Editing a minibinder against TusB

A phenylalanine set in a helix, one turn from a tyrosine, marks this site on TusB, a protein from Buchnera aphidicola subsp. Acyrthosiphon pisum. Nothing here is measured in a lab: every structure and every outcome is a computer prediction.

Target sequence: MLHTLMKSPFETNVSLVISMLKKSDDFLALQDGVLIALKDNIFLKSIIMSPVKLYLIKEDVYARGIRKNISREFILINYIHFVSLTLKHKKQMTW

Starting minibinder, 72 residues: GVVFELSEKALKEFVEVAKKKDFKDPYARKLKKVLLEAVEKGDEKEARGAAVALIIKNAGEDEEFAEEFLNS

Here is the predicted structure of the unmutated complex.
């Protein structure tokens, strides 16, 4: 299942999100959700240890001026890669 | 959170709606272009992927719209 976070992690039950991540899943943050990848984010250790690959929409990271503050564990992707993630997974979970 | 899966029927309906919608976000416009090009080529897999990506991109602004297409 592809998990997507569009809202700020500070407005989201991130512990619940992490608890639902399974080995076959992928996680994508976009819009304000990209703040979850900030190096100083209190949830960072927990989400990095989850069994999924972690992705960020590059445009949303750049629009917020946080590119240099993003954890290296997150993979920056463009709209083509986003389409590929949605092809890989039949089901989506939007947070 | 919302769990969804885009059916073939919902995909066809979404394509018709998306053709008429003017997306202001540059990323959403790129996704619309990918969607319509895939439909023209008959690439149903790519069209489905682009449609799902576009729905997710807009779900933060129009969650009810996304739900309409996910449960069809």
């Amino acid at each position: 299942m592809l998990h997507t976070l569009m809202k700020s992690p500070f407005e989201t039950n991130v512990s619940l999100v992490i608890s639902m991540l399974k080995k076959s899943d992928d996680f994508l943050a976009l819009q304000d959700g990209v703040l979850i990848a900030l190096k100083d984010n209190i949830f960072l250790k927990s989400i990095i240890m989850s069994p999924v690959k972690l992705y960020l929409i590059k445009e949303d990271v750049y629009a917020r001026g946080i590119r240099k503050n993003i954890s290296r564990e997150f993979i920056l992707i463009n709209y083509i890669h986003f389409v590929s993630l949605t092809l890989k997974h039949k089901k989506q979970m939007t947070w | 959170g919302v769990v969804f899966e885009l059916s073939e029927k919902a995909l066809k309906e979404f394509v018709e709606v998306a053709k008429k919608k003017d997306f202001k976000d540059p990323y959403a416009r790129k996704l619309k272009k990918v969607l319509l090009e895939a439909v023209e080529k008959g690439d149903e897999k790519e069209a489905r992927g682009a449609a799902v990506a576009l729905i997710i991109k807009n779900a933060g602004e129009d969650e009810e719209f996304a739900e309409e297409f996910l449960n069809s």

Each design edits the template, the best binder so far, and is compared with it. The starting binder, our first template, cannot be placed reliably on TusB.

Q: What happens on changing tyrosine 27 to tryptophan in binder helix 2 and glycine 49 to tryptophan in helix 3? Neither has dependable contacts yet.

A: The design ranks lower. Its placement remains uncertain, and neither edit can be blamed alone.

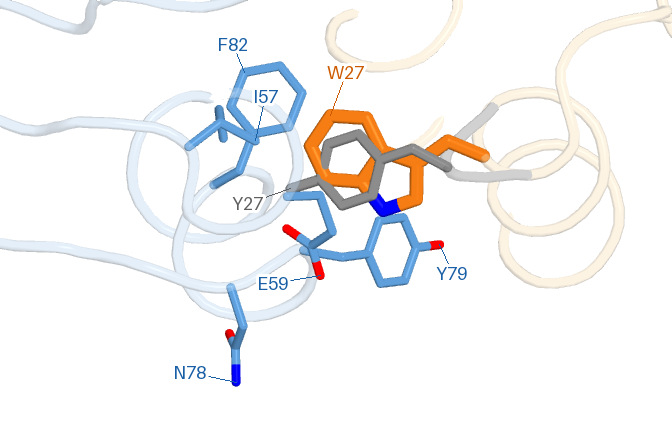
Tyrosine 27 (gray) to tryptophan (orange), with target residues including Glu59, Tyr79 and Phe82 in blue. In every panel, a dashed line is a polar contact in that particular model; the text counts only contacts that most of the models share.

Q: What about tyrosine 27 to threonine, by itself?

A: The ranking is about level. This smaller, polar side chain still leaves the binder without a clear position.

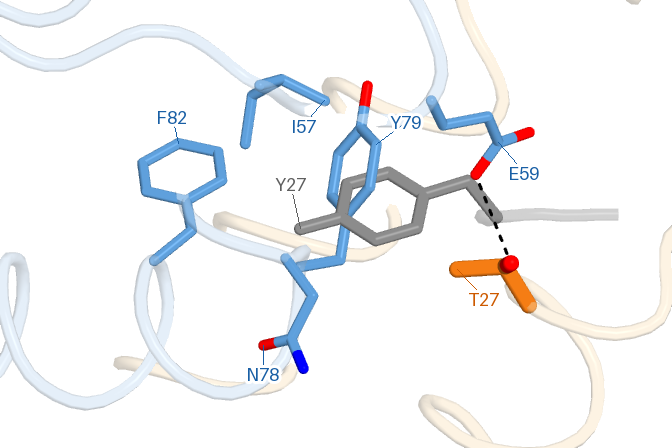
Tyrosine 27 to threonine, with target Glu59, Tyr79 and Phe82.

Q: And tyrosine 27 to valine?

A: This ranks far higher and becomes the template. The binder now has a defined position, with Val27 against target Glu59. Valine resembles threonine with a methyl replacing the hydroxyl, so the spot seems to favor something both compact and nonpolar.

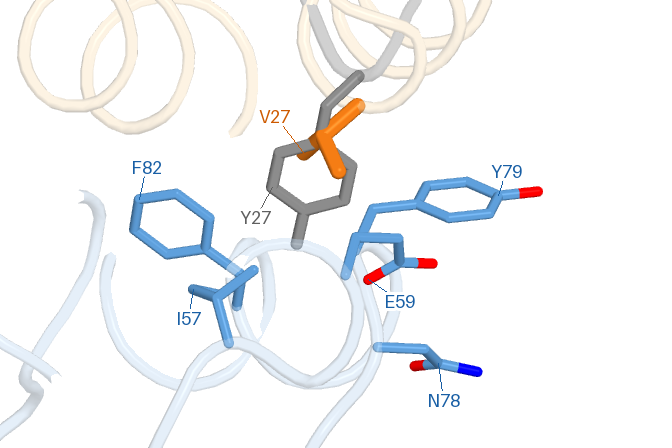
Tyrosine 27 to valine, with target Glu59, Tyr79 and Phe82.

Q: Binder Lys30, in helix 2, rests against target Tyr79. What does lysine 30 to leucine do?

A: It is predicted to destabilize the complex greatly, and placement becomes unreliable. Lysine's long, flexible chain may fit beside the ring in a way that branched leucine cannot.

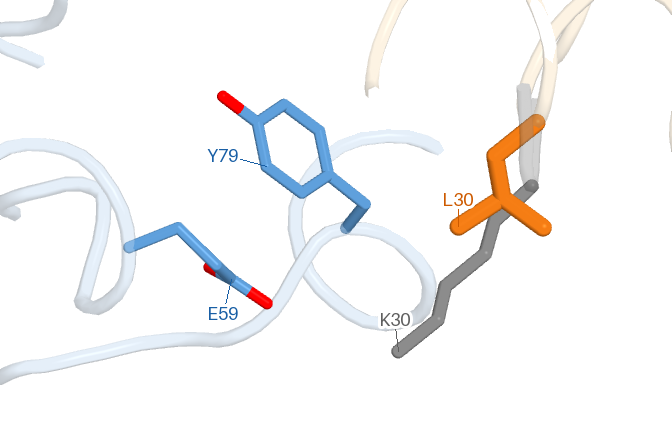
Lysine 30 to leucine, with target Glu59 and Tyr79.

Q: In helix 3, binder Lys45 grazes target Leu87. How does lysine 45 to isoleucine fare?

A: It ranks lower. Isoleucine also only grazes Leu87, and binder Glu63 gains a salt bridge to target Lys7. These contacts do not explain the drop.

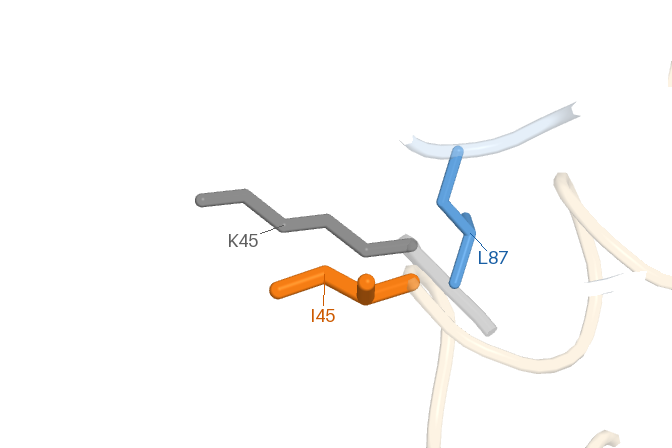
Lysine 45 to isoleucine, with target Leu87.

Q: Binder Val52, also in helix 3, lies against target Thr86 and Gln92. What follows from valine 52 to threonine?

A: The ranking hardly moves. Threonine keeps both contacts and binder Val3 picks up target Met1. Shape may matter more than polarity here. The template keeps valine.

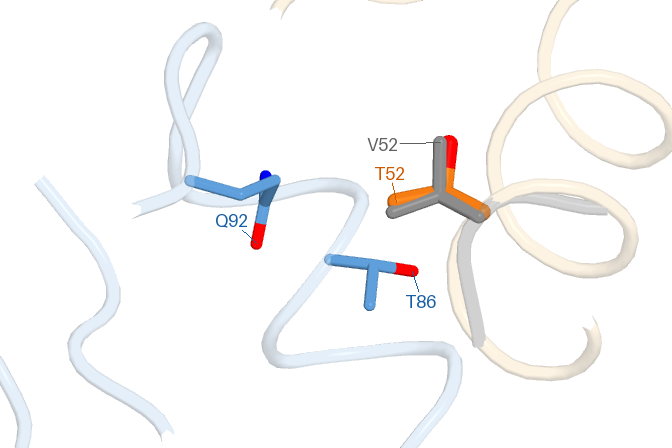
Valine 52 to threonine, with target Thr86 and Gln92.

Q: Glu5, in a binder loop, brushes target Lys90 and Lys91. What comes of glutamate 5 to aspartate?

A: The edit is predicted to destabilize the complex. The shorter acid sits against Lys90, and binder Lys30 gains a salt bridge to target Glu59, so the contacts offer no clear cause.

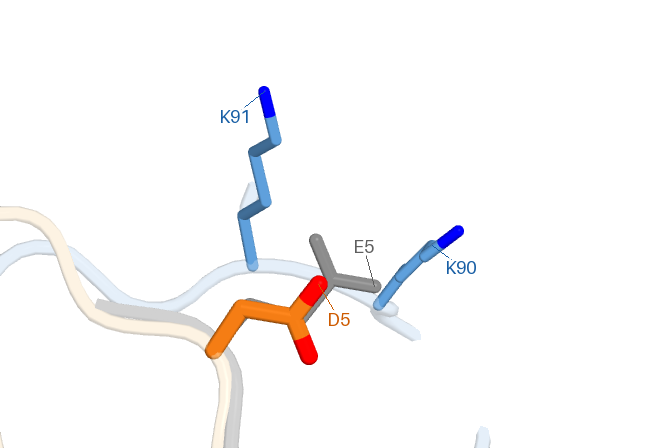
Glutamate 5 to aspartate, with target Lys90 and Lys91.

Q: Binder Lys57, in helix 3, touches target Leu30 and Phe82, makes a backbone hydrogen bond to Gln31 and forms a salt bridge with Asp60. What does lysine 57 to leucine do?

A: It ranks higher and is carried forward. Leu57 keeps only the Phe82 contact. Binder Val3 gains target Met1, binder Glu5 forms a salt bridge with target Lys90, and binder Ile56 trades target Leu30 for Thr94. Binder Phe4 and Ala59 lose target Thr94 and Met6, respectively. A nonpolar neighbor probably suits the Phe82 ring better than a charged one.

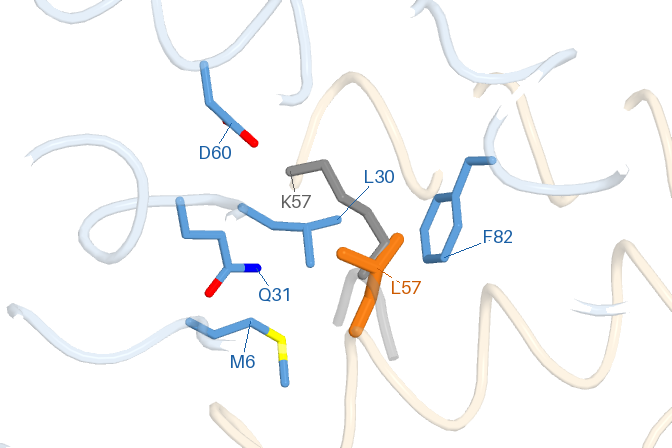
Lysine 57 to leucine, with target Leu30, Gln31, Asp60 and Phe82.

Q: Binder Leu6, in a loop, has no consistent target partner, while Val52 meets target Thr86 and Gln92. What about leucine 6 to phenylalanine together with valine 52 to arginine?

A: The pair ranks far lower. No trustworthy placement remains, and this design alone cannot separate the edits.

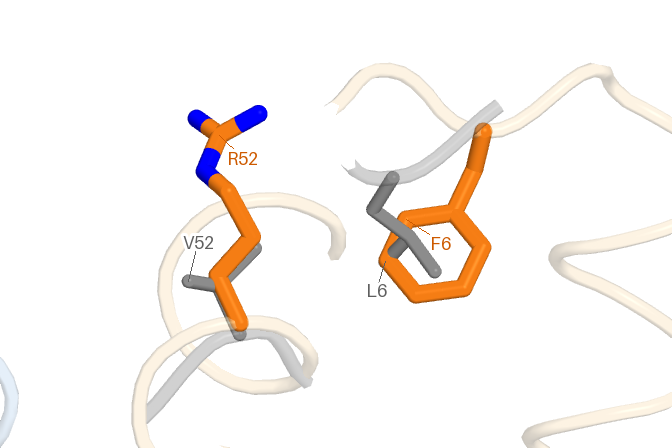
Valine 52 to arginine and leucine 6 to phenylalanine, with the old binder overlaid on the new pose and no target residue near enough to draw.

Q: How does valine 52 to arginine fare alone?

A: It ranks lower. Arginine hydrogen-bonds to the target backbone at Thr86, His89 and Lys90 but loses Gln92. Among other shifts, binder Val2 loses a hydrogen bond to target Thr94. The long side chain may nudge the binder out of place. The milder drop suggests that the phenylalanine added to the previous loss.

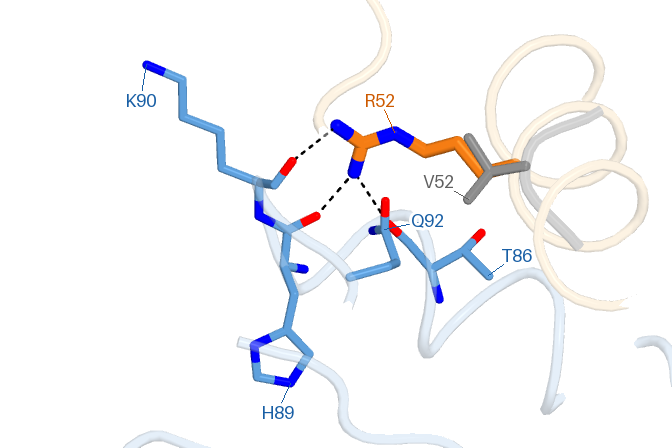
Valine 52 to arginine, with target Thr86, His89, Lys90 and Gln92.

Q: Phe4, in the binder's strand, lies against target Gln92 and pairs with it backbone to backbone. What happens with phenylalanine 4 to histidine?

A: Predicted stability is about unchanged, and the template stays. His4 touches target Lys91 instead, and binder Gly1 takes over from Val2 in bonding to target Thr94. The strand seems to slide into a comparable pairing.

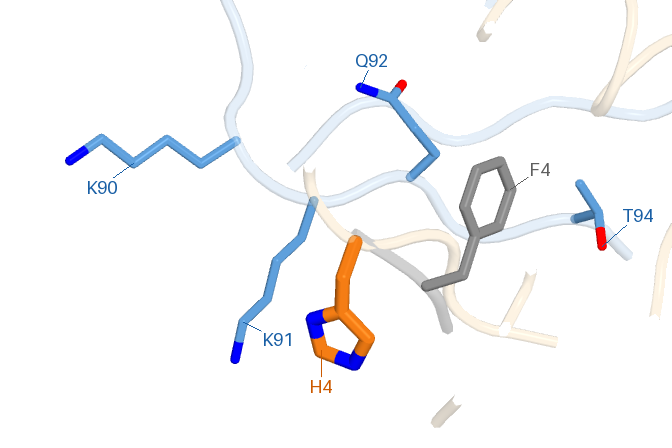
Phenylalanine 4 to histidine, with target Lys91, Gln92 and Thr94.

Q: Binder Gly60, in helix 3, just reaches target Met6. What does glycine 60 to aspartate do?

A: The design ranks far lower and loses its defined position. There may be no room for a charged side chain beside the nonpolar methionine.

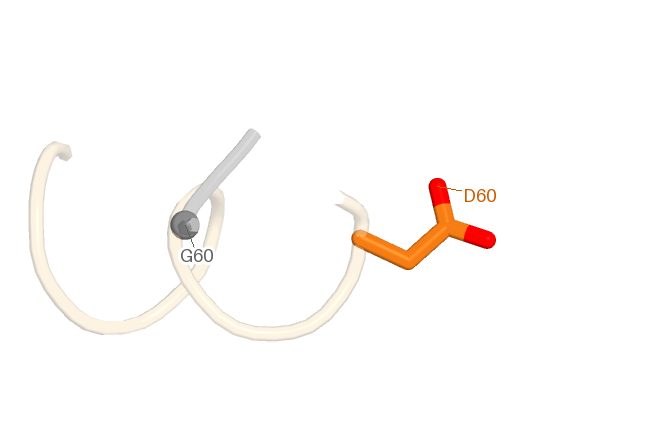
Glycine 60 to aspartate, with the old binder overlaid on the new pose and no target residue near enough to draw.

Q: Binder Lys30 still leans on target Tyr79. What about lysine 30 to valine?

A: Strong destabilization is predicted, with no reliable placement. Leucine and valine both fare badly, suggesting that lysine's reach or charge matters.

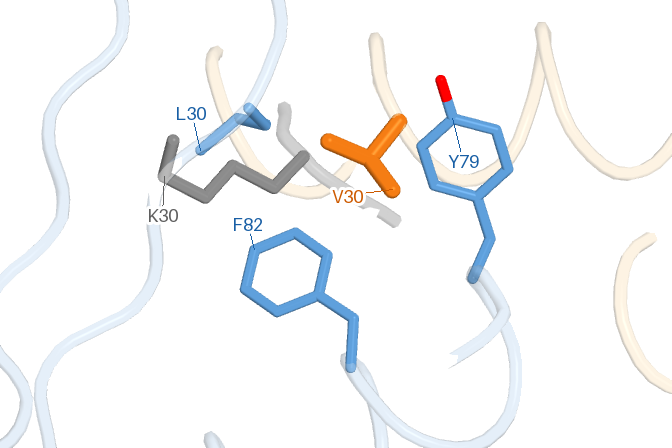
Lysine 30 to valine, with the old binder overlaid on the new pose beside target Leu30, Tyr79 and Phe82.

Q: Binder Phe4 pairs with target Gln92, and binder Leu57 touches target Phe82. What follows from phenylalanine 4 to tyrosine plus leucine 57 to tryptophan?

A: Together they rank far lower, leaving the binder's position uncertain. Tryptophan may crowd Phe82, but neither edit is tested alone.

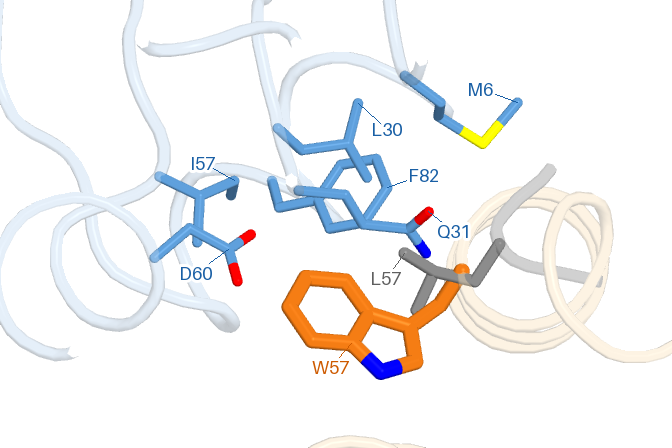
Leucine 57 to tryptophan, with target Met6, Leu30, Asp60 and Phe82.

Q: Binder Val27 sits against target Glu59. What does valine 27 to tyrosine do?

A: It ranks far lower. Tyrosine touches target Ile57, Glu59, Tyr79 and Phe82 and hydrogen-bonds to the backbone of Asn78 and Tyr79, while binder Val3 loses target Met1 and Lys91. The ring may win local contacts at the expense of the overall fit.

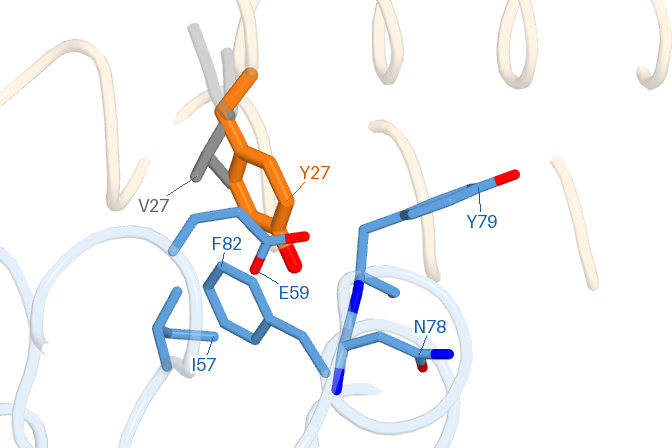
Valine 27 to tyrosine, with target Ile57, Glu59, Asn78, Tyr79 and Phe82.

Q: Binder Val27 meets target Glu59, while binder Ala59, in helix 3, lacks a regular partner. What comes of valine 27 to proline with alanine 59 to leucine?

A: The pair is predicted to stabilize the complex, and both edits enter the template. Pro27 rests on target Tyr79, Leu59 reaches target Thr94, and binder Ala50 gains target Val83. Binder Val3 loses target Met1 and Lys91, and binder Glu5 loses its salt bridge. Added nonpolar packing may explain the gain, though neither edit can claim it alone.

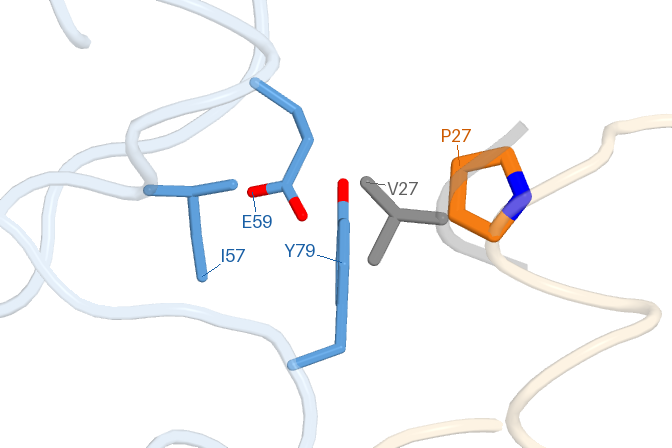
Valine 27 to proline, with target Ile57, Glu59 and Tyr79.

Q: Binder Val52 still contacts target Thr86 and Gln92. How does valine 52 to arginine fare on this template?

A: It ranks far lower. Arginine bonds to the target backbone at Thr86 and His89 but again loses Gln92. Binder Glu5 shifts to target Lys91, binder Ala50 leaves target Val83, and binder Val2 loses a hydrogen bond to target Thr94. The new bonds apparently cannot offset the disturbed fit.

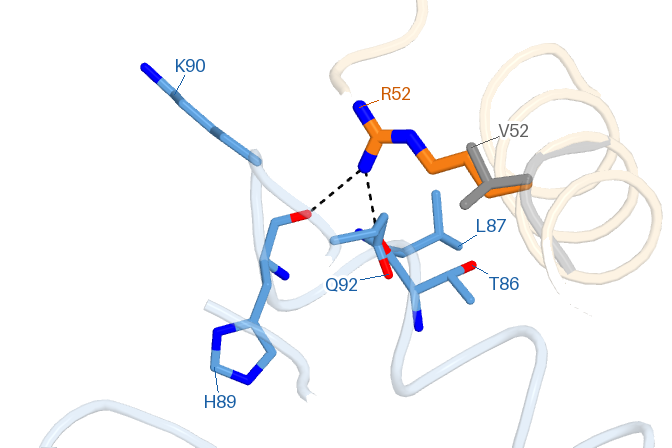
Valine 52 to arginine, with target Thr86, His89 and Gln92.

The best design overall carries tyrosine 27 to proline, lysine 57 to leucine and alanine 59 to leucine. It ranks far higher than the start, and its interface is predicted with confidence.

Final sequence: GVVFELSEKALKEFVEVAKKKDFKDPPARKLKKVLLEAVEKGDEKEARGAAVALIILNLGEDEEFAEEFLNS

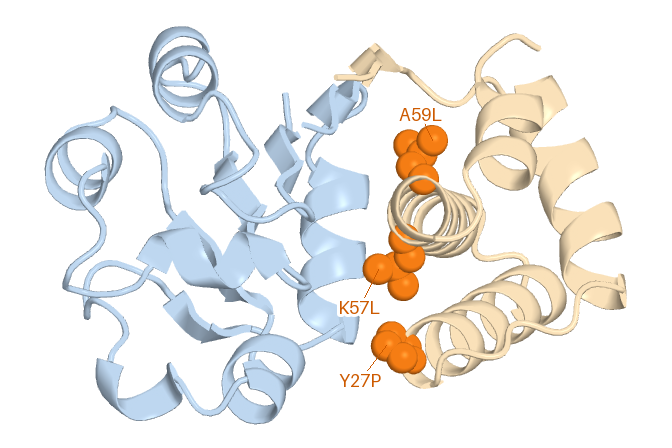
The final complex, with the target pale blue, the binder pale orange and side chains that differ from the start as orange spheres.

What does TusB want from a binder? The predictions favor a strand whose backbone, at Val2 and Phe4, pairs with target Thr94 and Gln92. They also favor modest nonpolar side chains along the target helix: binder Pro27, Leu31 and Leu57 cover target Tyr79, and binder Ala53, Ile56 and Leu57 cover target Phe82. Ile56 also reaches the target strand, joining binder Leu59 at target Thr94.

In the binder, the predictions prefer a compact nonpolar residue at 27, lysine at 30, valine or threonine at 52 and leucine at 57, with Glu5, Lys45 and Gly60 left alone. They disfavor tyrosine at 27, branched nonpolar residues at 30, arginine at 52 and aspartate at 60. Extra local contacts seem to count for little when they unsettle the rest of the interface.